# Nanobody side chains on a sugar transporter subunit

The surface our nanobody covers is made of helices, adjoining loops and a little strand. It belongs to subunit IIA of a PTS sugar transporter from Collinsella, possibly just one domain of the protein.

Target sequence: MRYLVLVSHGTLAQGVHSVLKMLMGENPLVLSTSLEDGMGADAFTERFRETVSVVGEGDEVVLLGDIVGGSPLTLSMNVLQERGLLSSAIVFGGMSLPMAIAALMKLDAEDPADIRAEIANEGRAGVRELEVSDTDEDEDEDL

Starting nanobody: QVQLVESGGGLVQPGRSLRLSCAASGYTLSIAAMAWYRQAPGKQRELVASIYSDGLTDYADSVKGRFTISRDNGKNTVYLQMNSLKPEDTAVYYCNVRDTDYWGQGTQVTVSS

In silico complex, binder last:
Amino acid sequence: MRYLVLVSHGTLAQGVHSVLKMLMGENPLVLSTSLEDGMGADAFTERFRETVSVVGEGDEVVLLGDIVGGSPLTLSMNVLQERGLLSSAIVFGGMSLPMAIAALMKLDAEDPADIRAEIANEGRAGVRELEVSDTDEDEDEDL
Amino acid sequence: QVQLVESGGGLVQPGRSLRLSCAASGYTLSIAAMAWYRQAPGKQRELVASIYSDGLTDYADSVKGRFTISRDNGKNTVYLQMNSLKPEDTAVYYCNVRDTDYWGQGTQVTVSS
């Protein structure tokens, strides 16, 4: 089985998880946890171990964290390493809702490359400045 | 238990170089984001350099071009090469697993004529 695991500072991961539930329904393959304010690295590590305790030896992980190089992500990677799950894992930082949706939509894909591509493409496509215009609304009929 | 041990500090003249080492045990540095911080007397601890698991690096403006962070995964060790040292670089230098409470005890660097 392949699991989607969301980690963050504060409740961001749970917030993203709640939107996945709203848009795509409950899914037992989606897990989330967080580093709370004042929580040390050991405490988060133990919380993450508990969160992924349902992940078995033959299973795979897609791990999304809020910040590249942030401790929720790197401590989680260390736990996956200990479990022998990191070498087959797909890992992204900079988690956004479009990335999480893409990951869940492709979670059962045979080729991990399809999952990686969808997450990266949807994440990048979701980050764009919308033009705010105060120009005339004369619509050009001739184009 | 996670242990970070810095070494390589010392007293040097301005313009000279030092190489700091941070050896880790109980933690795999190849998947970590590692950082060097420094704290001068009477000042707040400040970030000097970071290295991420994919090899990307970041530097404080005050050291950019003079300092280089690197990693040897085989030795589970992070380095800070400090070139063209200035008196302003005088501080205790700390190794840190970035964004965690895992810190070394520090190594003193003194740049003085």
């Amino acid at each position: 089985m392949r699991y989607l695991v969301l980690v963050s500072h504060g409740t961001l991961a749970q917030g993203v998880h709640s939107v996945l539930k709203m848009l795509m329904g409950e899914n037992p393959l989606v897990l989330s946890t967080s580093l709370e304010d004042g929580m040390g690295a050991d405490a988060f590590t133990e919380r993450f171990r508990e969160t992924v305790s349902v992940v078995g030896e033959g299973d795979e992980v897609v791990l999304l964290g809020d910040i590249v190089g942030g401790s929720p992500l790197t401590l989680s990677m260390n736990v996956l390493q200990e479990r022998g799950l990191l070498s087959s894992a797909i890992v992204f930082g900079g988690m956004s809702l479009p990335m999480a949706i893409a990951a869940l939509m492709k979670l059962d894909a045979e080729d991990p490359a399809d999952i990686r591509a969808e997450i990266a493409n949807e994440g990048r496509a979701g980050v764009r400045e919308l033009e705010v215009s105060d120009t005339d609304e004369d619509e050009d009929e001739d184009l | 238990q996670v242990q970070l041990v810095e070494s390589g500090g010392g007293l040097v003249q301005p313009g000279r170089s030092l190489r700091l080492s941070c050896a880790a045990s109980g933690y795999t540095l190849s998947i970590a984001a590692m950082a060097w911080y420094r704290q001068a007397p009477g000042k707040q601890r400040e970030l000097v350099a970071s290295i991420y698991s994919d090899g990307l690096t970041d530097y404080a403006d005050s050291v950019k071009g003079r300092f280089t962070i690197s990693r040897d995964n085989g030795k589970n060790t992070v380095y800070l090469q400090m070139n063209s040292l200035k008196p302003e670089d005088t501080a205790v230098y700390y190794c840190n697993v970035r964004d965690t409470d895992y810190w070394g005890q520090g190594t003193q660097v003194t740049v003085s004529s």

Every structure and binding change here is computed, with nothing measured in the lab. Numbering runs sequentially along each chain, without an antibody scheme.

At the start, CDR1 lies against the target's helix around Asn78, CDR2 meets its Val68–Gly69 loop, and CDR3 reaches its His9, Ser71 and Gly40–Asp42. In each round, a script makes replacements in the template, the best nanobody so far.

## Y27K/A33M/Y52L/T100R

Will the target be bound less tightly after these replacements? Yes, far less tightly, the model predicts, and it cannot place the nanobody reliably. Tyr27 lay against target Leu75 and Asn78, Ala33 and Tyr52 against the loop, and Thr100 against Ala41 and Leu75. Putting charges beside greasy Leu75 may be costly, but no replacement is tested alone.

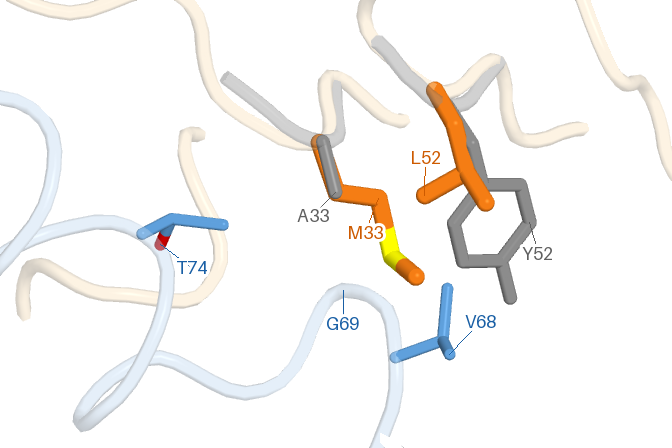
Y52L and A33M overlaid on the template's pose near Val68, Gly69 and Thr74, with old side chains gray, new ones orange and target residues blue. Dashes in these pictures mark polar contacts in a single prediction; the description keeps to bonds found in a majority of the models.

## Y27L/A33Y

Before I order this pair, tell me: does it hurt binding? No, it is predicted to help, and becomes the template. In CDR1, Leu27 keeps target Asn78 but gives up Leu75, and Gly26 gains a backbone hydrogen bond to Asn78. Tyr33 touches target Gly69, as alanine did. Glycine leaves its backbone exposed, so a flat ring may cover it better.

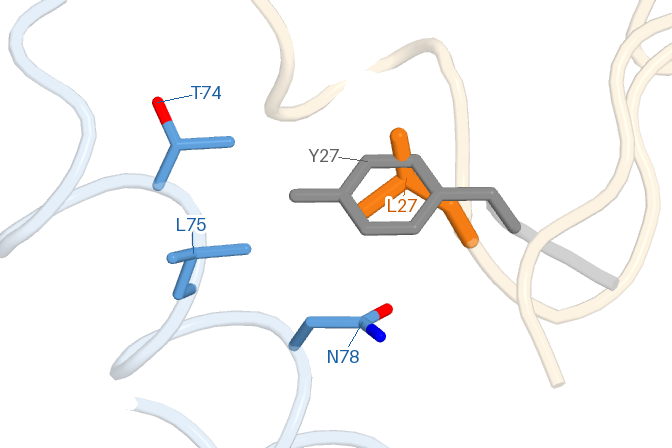
Y27L beside target Thr74, Leu75 and Asn78.

## L27Y/I31V

Is this variant an upgrade or a downgrade? Neither: predicted binding moves sideways, and the template stays. Tyr27 regains target Leu75 and hydrogen-bonds to the Thr74 backbone, while Gly26 loses its bond. Val31 touches target Met77 and Asn78, as isoleucine did. Since restoring Tyr27 costs nothing evident, the earlier gain may owe more to Tyr33.

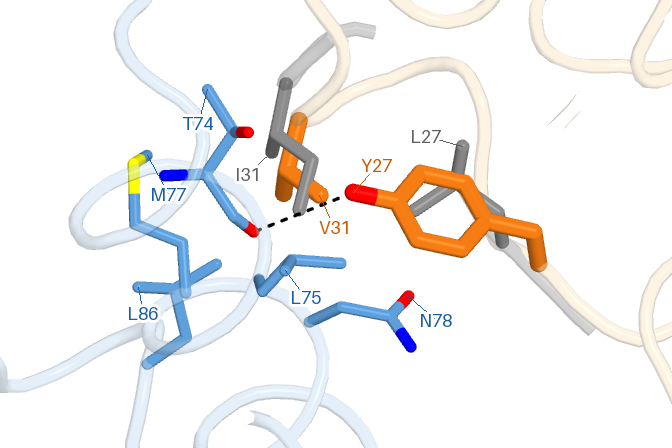
I31V and L27Y near target Thr74, Leu75, Met77 and Asn78.

## G26S/Y52W/R98N/D99R

Which way does binding move here? Sharply downward in the prediction, with no dependable pose. In CDR3, Asp99 hydrogen-bonded to target His9 and Ser71. Arginine is longer and oppositely charged, making it a likely culprit, though the other replacements may contribute.

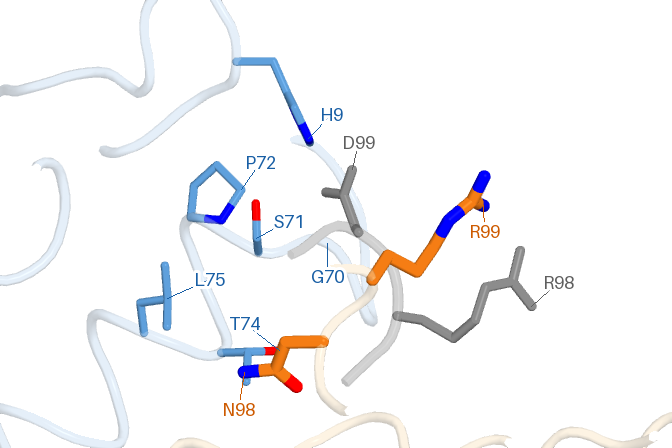
D99R and R98N overlaid on the template's pose near target His9, Gly70 and Ser71.

## Y52L/D99H/D101A/Y102F

What does this set do to binding? It severely erodes predicted binding, leaving the placement uncertain. Besides losing Asp99, the nanobody sheds the groups with which Asp101 bonded to the target's Ala41 backbone and Tyr102 to Asp42. Stripping so much polar chemistry from CDR3 plausibly unseats it.

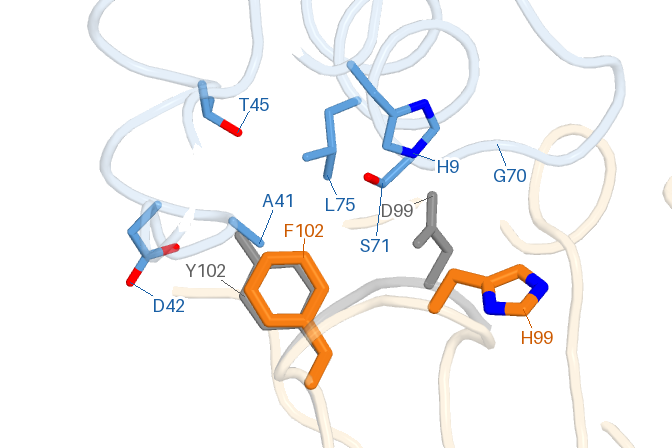
D99H and Y102F overlaid on the template's pose near target His9, Asp42 and Ser71.

## I31V/Y52K/D99L/T100S

Will the target be held less tightly now? Yes, much less, by prediction, and no clear pose emerges. Val31 was tolerated earlier, which points elsewhere. Leucine's side chain cannot make Asp99's hydrogen bonds, and lysine brings a charge where a ring covered target Val68.

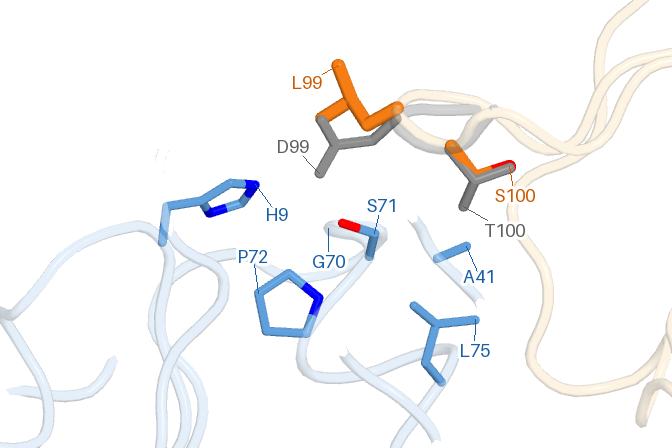
D99L and T100S overlaid on the template's pose near target His9, Ala41 and Ser71.

## I31P/Y102W

Suppose we order this one: does binding suffer? Yes, badly, according to the model. Trp102 keeps tyrosine's contacts with target Ala41 and Asp42 and adds Leu75. Pro31 keeps target Met77 but loses Asn78, and Gly26's hydrogen bond disappears. Proline may distort CDR1, but these modest contact changes do not explain so large a drop.

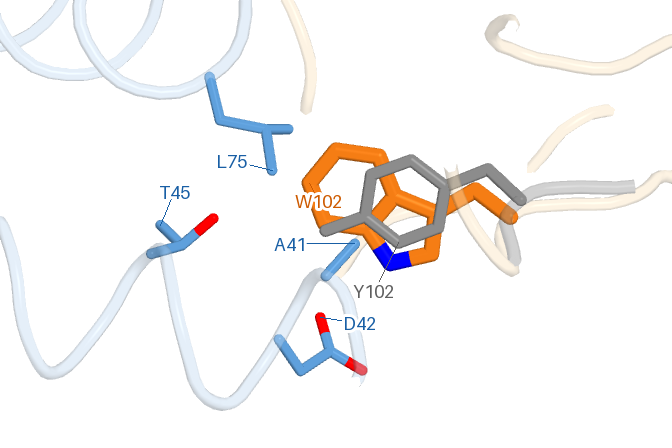
Y102W beside target Ala41, Asp42 and Leu75.

## S30A/I31V/Y52F/R98V

Would you call this an upgrade or a downgrade? A predicted upgrade, and our new template. Val31 adds target Leu86, and Phe52 covers Val68 and Gly69 without needing a hydroxyl. Position 30 has no lasting contact before or after, and Val98, like the arginine, only grazes the target. Tyr102 gains a bond to the Asp42 backbone, while Gly26 loses its bond to Asn78. Shedding little-used polar groups may help, though the credit cannot be divided.

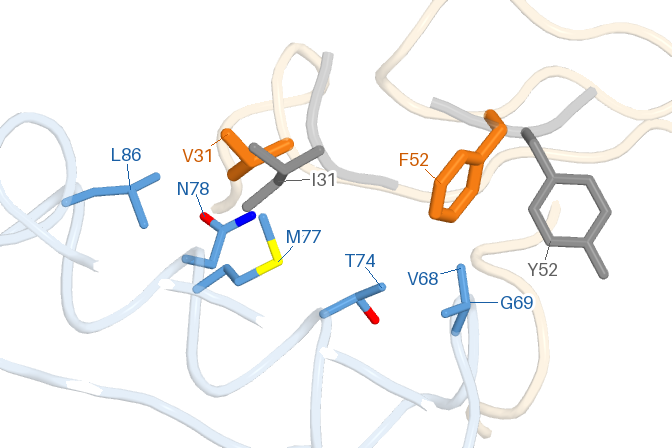
I31V and Y52F near target Val68, Gly69, Met77 and Leu86.

## L27Y/V31L/D54I/T100S

In which direction does binding shift? Steeply downward, we predict, with no trustworthy pose. Val31 sat against target Met77, Asn78 and Leu86, and leucine branches differently. Serine lacks the methyl group that Thr100 offered near target Ala41 and Leu75. Either could loosen the fit, while Asp54 had no stable contact to lose.

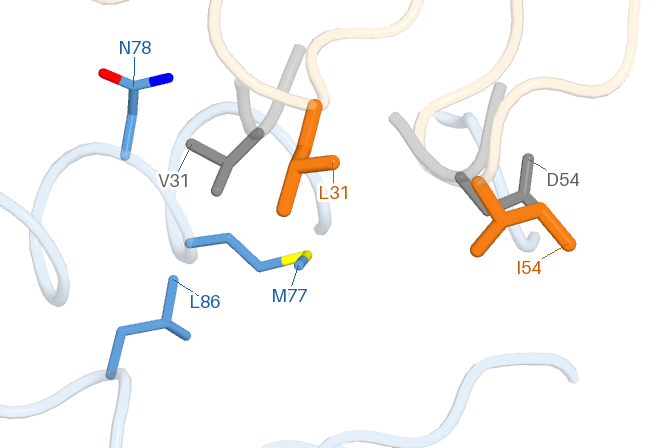
V31L and D54I overlaid on the template's pose near target Met77, Asn78 and Leu86.

## L27F/Y33P/F52Y/T100V

Briefly, how does this combination change binding? It greatly weakens predicted binding, and the pose is unresolved. Tyr52 served in earlier templates, so suspicion falls more on Pro33, which removes a ring from target Gly69 and constrains the backbone. Phe27 and Val100 remain possible causes.

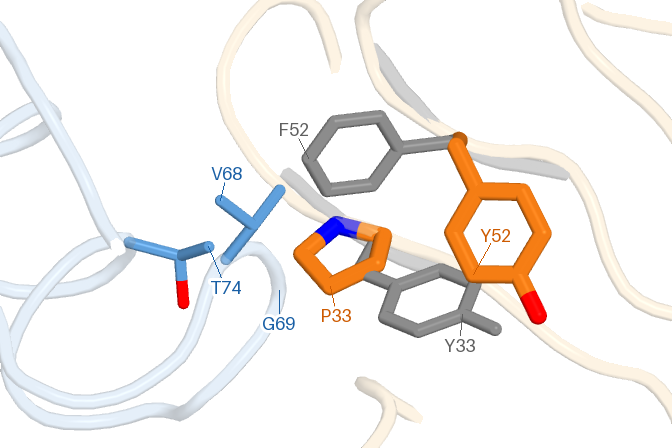
F52Y and Y33P overlaid on the template's pose near target Val68 and Gly69.

## T28N/D99N/D101L/Y102V

Will the grip on the target loosen? Yes, greatly, in a prediction that finds no firm placement. Asn99 keeps aspartate's shape but loses its charge, while Leu101 and Val102 lack the polar groups that bonded to target Ala41 and Asp42. We therefore cannot tell whether the charge itself matters.

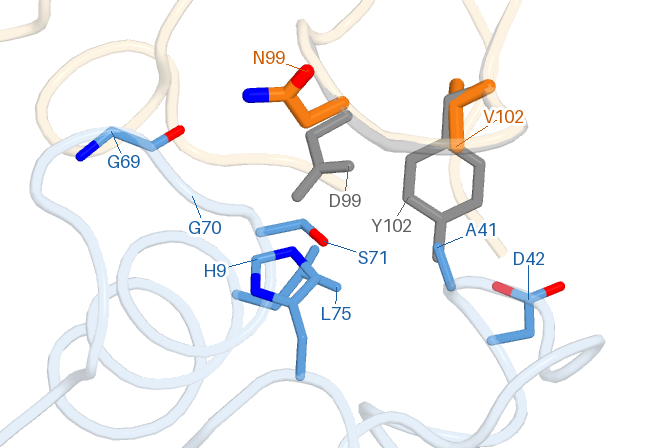
D99N and Y102V overlaid on the template's pose near target His9, Asp42 and Ser71.

## V98A/Y102R

Before this goes on the order sheet, does it hurt binding? Yes, predicted binding suffers heavily, without a settled pose. Arginine might seem a natural partner for target Asp42, but Tyr102 already hydrogen-bonded there while laying its ring against Ala41. That packing may be hard to replace, or Val98 may support the CDR3 loop.

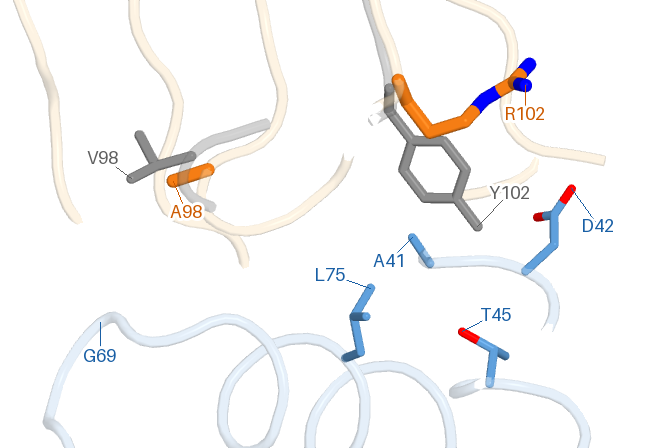
Y102R and V98A overlaid on the template's pose near target Ala41, Asp42 and Gly69.

## G26K/L27N/T28V/D99W

Upgrade or downgrade? A large predicted downgrade, with the nanobody's position in doubt. Gly26 and Leu27 only brushed the target, and Thr28 bonded to Asn78 through its backbone. The likelier problem is bulky tryptophan where Asp99 fitted against target His9 and Ser71.

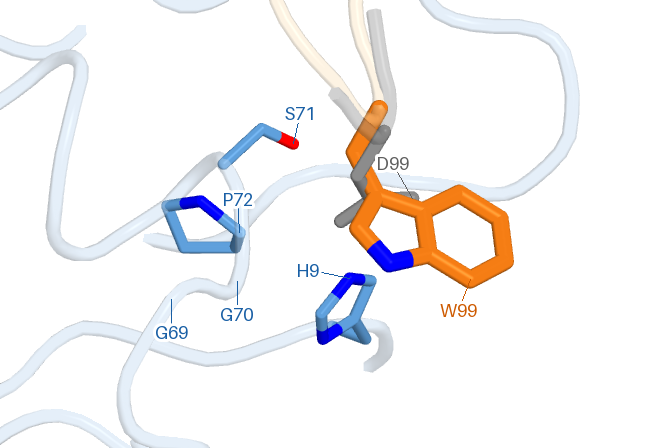
D99W overlaid on the template's pose near target His9, Gly70 and Ser71.

## T28W/Y33G/D101Y/Y102W

Does binding go up, go down or stay put? Far down, the model says, offering no convincing pose. Gly33 leaves no side chain to cover target Gly69, and larger rings at 101 and 102 may crowd its Gly40–Asp42 stretch. Keeping Asp99 is evidently not enough.

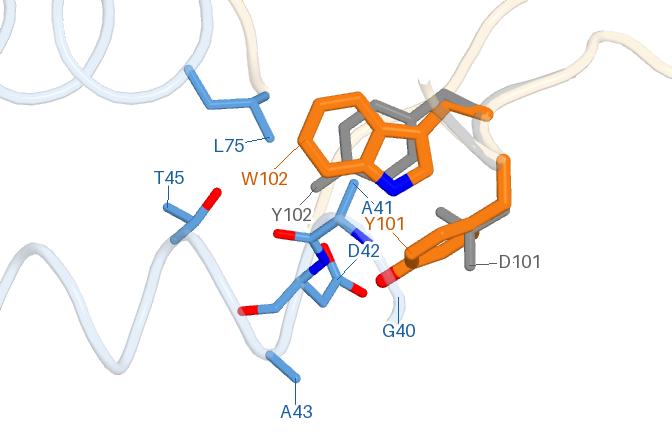
Y102W and D101Y overlaid on the template's pose near target Gly40, Ala41 and Asp42.

## L27S/Y33R/D101Q/Y102R

How would you sum up the effect on binding? Predicted binding is badly eroded, and no reliable arrangement appears. Arginines displace the rings on target Gly69 and Ala41, and Gln101 lengthens a side chain that bonded to the Ala41 backbone. Long, flexible residues may fit these spots poorly.

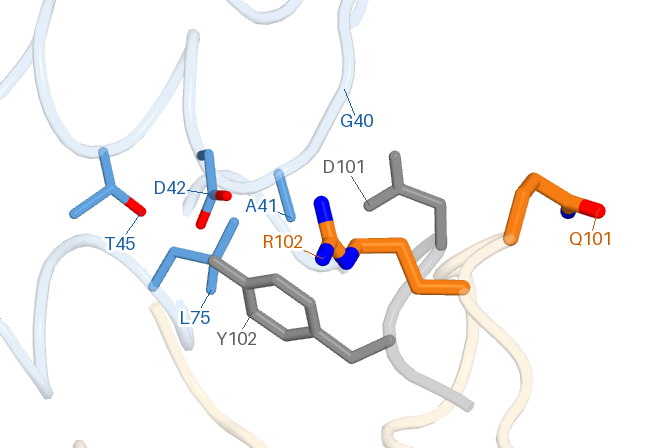
Y102R and D101Q overlaid on the template's pose near target Gly40, Ala41 and Asp42.

## L27Y/V31L/F52Y/D99Q

Will this nanobody bind less tightly? Yes, far less by prediction, with an uncertain pose. Tyr27 and Tyr52 are starting residues, which leaves Leu31 and Gln99 as the main suspects. Glutamine can hydrogen-bond, but may be too long to meet target His9 and Ser71 as aspartate did.

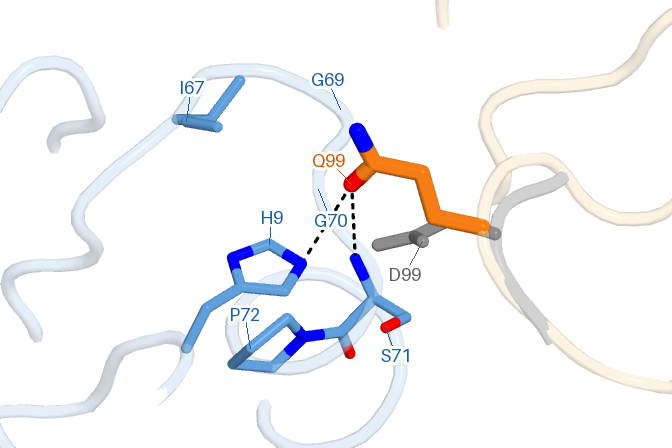
D99Q near target His9, Gly70 and Ser71.

## V31I/Y33R/F52M/D99G

Would ordering this set cost us binding? Yes, predicted binding declines, though the pose survives. Arg33 and Met52 still touch the target's loop, and Ile31 loses Leu86. Gly99 keeps a backbone bond to target Ser71 but none of aspartate's side-chain bonds. Perhaps glycine avoids the crowding that larger residues risk, while still forfeiting the anchor.

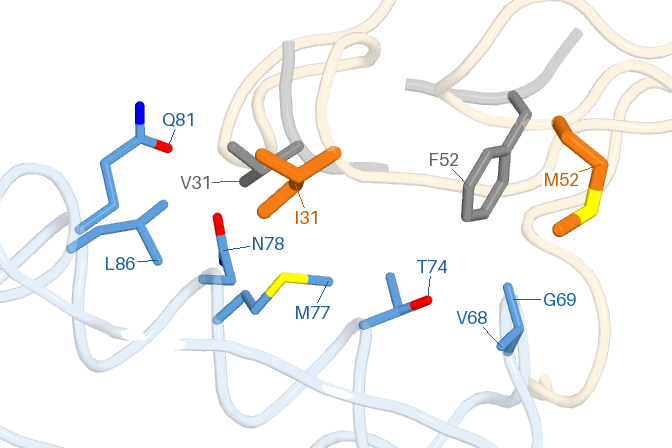
V31I and F52M near target Val68, Gly69, Met77 and Leu86.

## G26A/T28F/V31I/Y33F

For binding, is this a step up or down? A step up in the prediction, so it becomes the template. Phe28 keeps threonine's backbone bond to target Asn78 and adds packing against Gln81 and Leu86. Ala26 gains a backbone bond to Asn78, Ile31 rests on Thr74 and Met77, and Phe33 still covers Gly69. Thr100 trades target Ala41 and Leu75 for Ser71. Better coverage of the helix plausibly explains the gain, though no replacement is isolated.

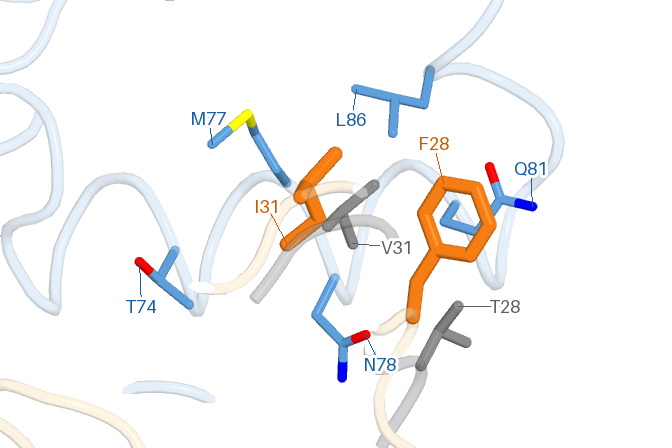
V31I and T28F near target Thr74, Met77, Gln81 and Leu86.

## What this target wants

That last template is the best design overall, with a confidently modelled interface and far better predicted binding than the start. It carries G26A/Y27L/T28F/S30A/A33F/Y52F/R98V.

Final nanobody: QVQLVESGGGLVQPGRSLRLSCAASALFLAIAFMAWYRQAPGKQRELVASIFSDGLTDYADSVKGRFTISRDNGKNTVYLQMNSLKPEDTAVYYCNVVDTDYWGQGTQVTVSS

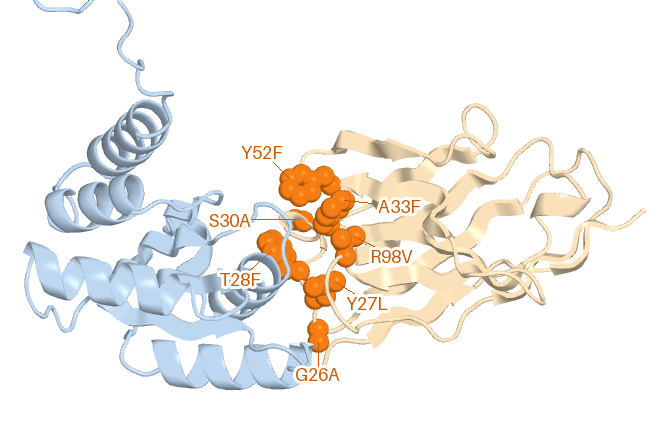
The final complex, with the target pale blue, the nanobody pale orange and side chains that differ from the start as orange spheres.

The predictions favor keeping the polar core of CDR3: Asp99 on target His9 and Ser71, Asp101 on the Ala41 backbone, and Tyr102 on Asp42, with Thr100 between the aspartates. Every variant altering these positions ranks lower, though always with other replacements present.

Around that core, they favor hydrophobic coverage. Rings at nanobody positions 33 and 52 suit the target's Val68–Gly69 loop, with no hydroxyl needed. Isoleucine or valine at 31 suits target Met77, and Phe28 reaches Gln81 and Leu86 while the CDR1 backbone bonds to Asn78.

On the same computed, mostly combined evidence, avoid proline at 31 or 33, leucine at 31, and new lysines or arginines at the interface.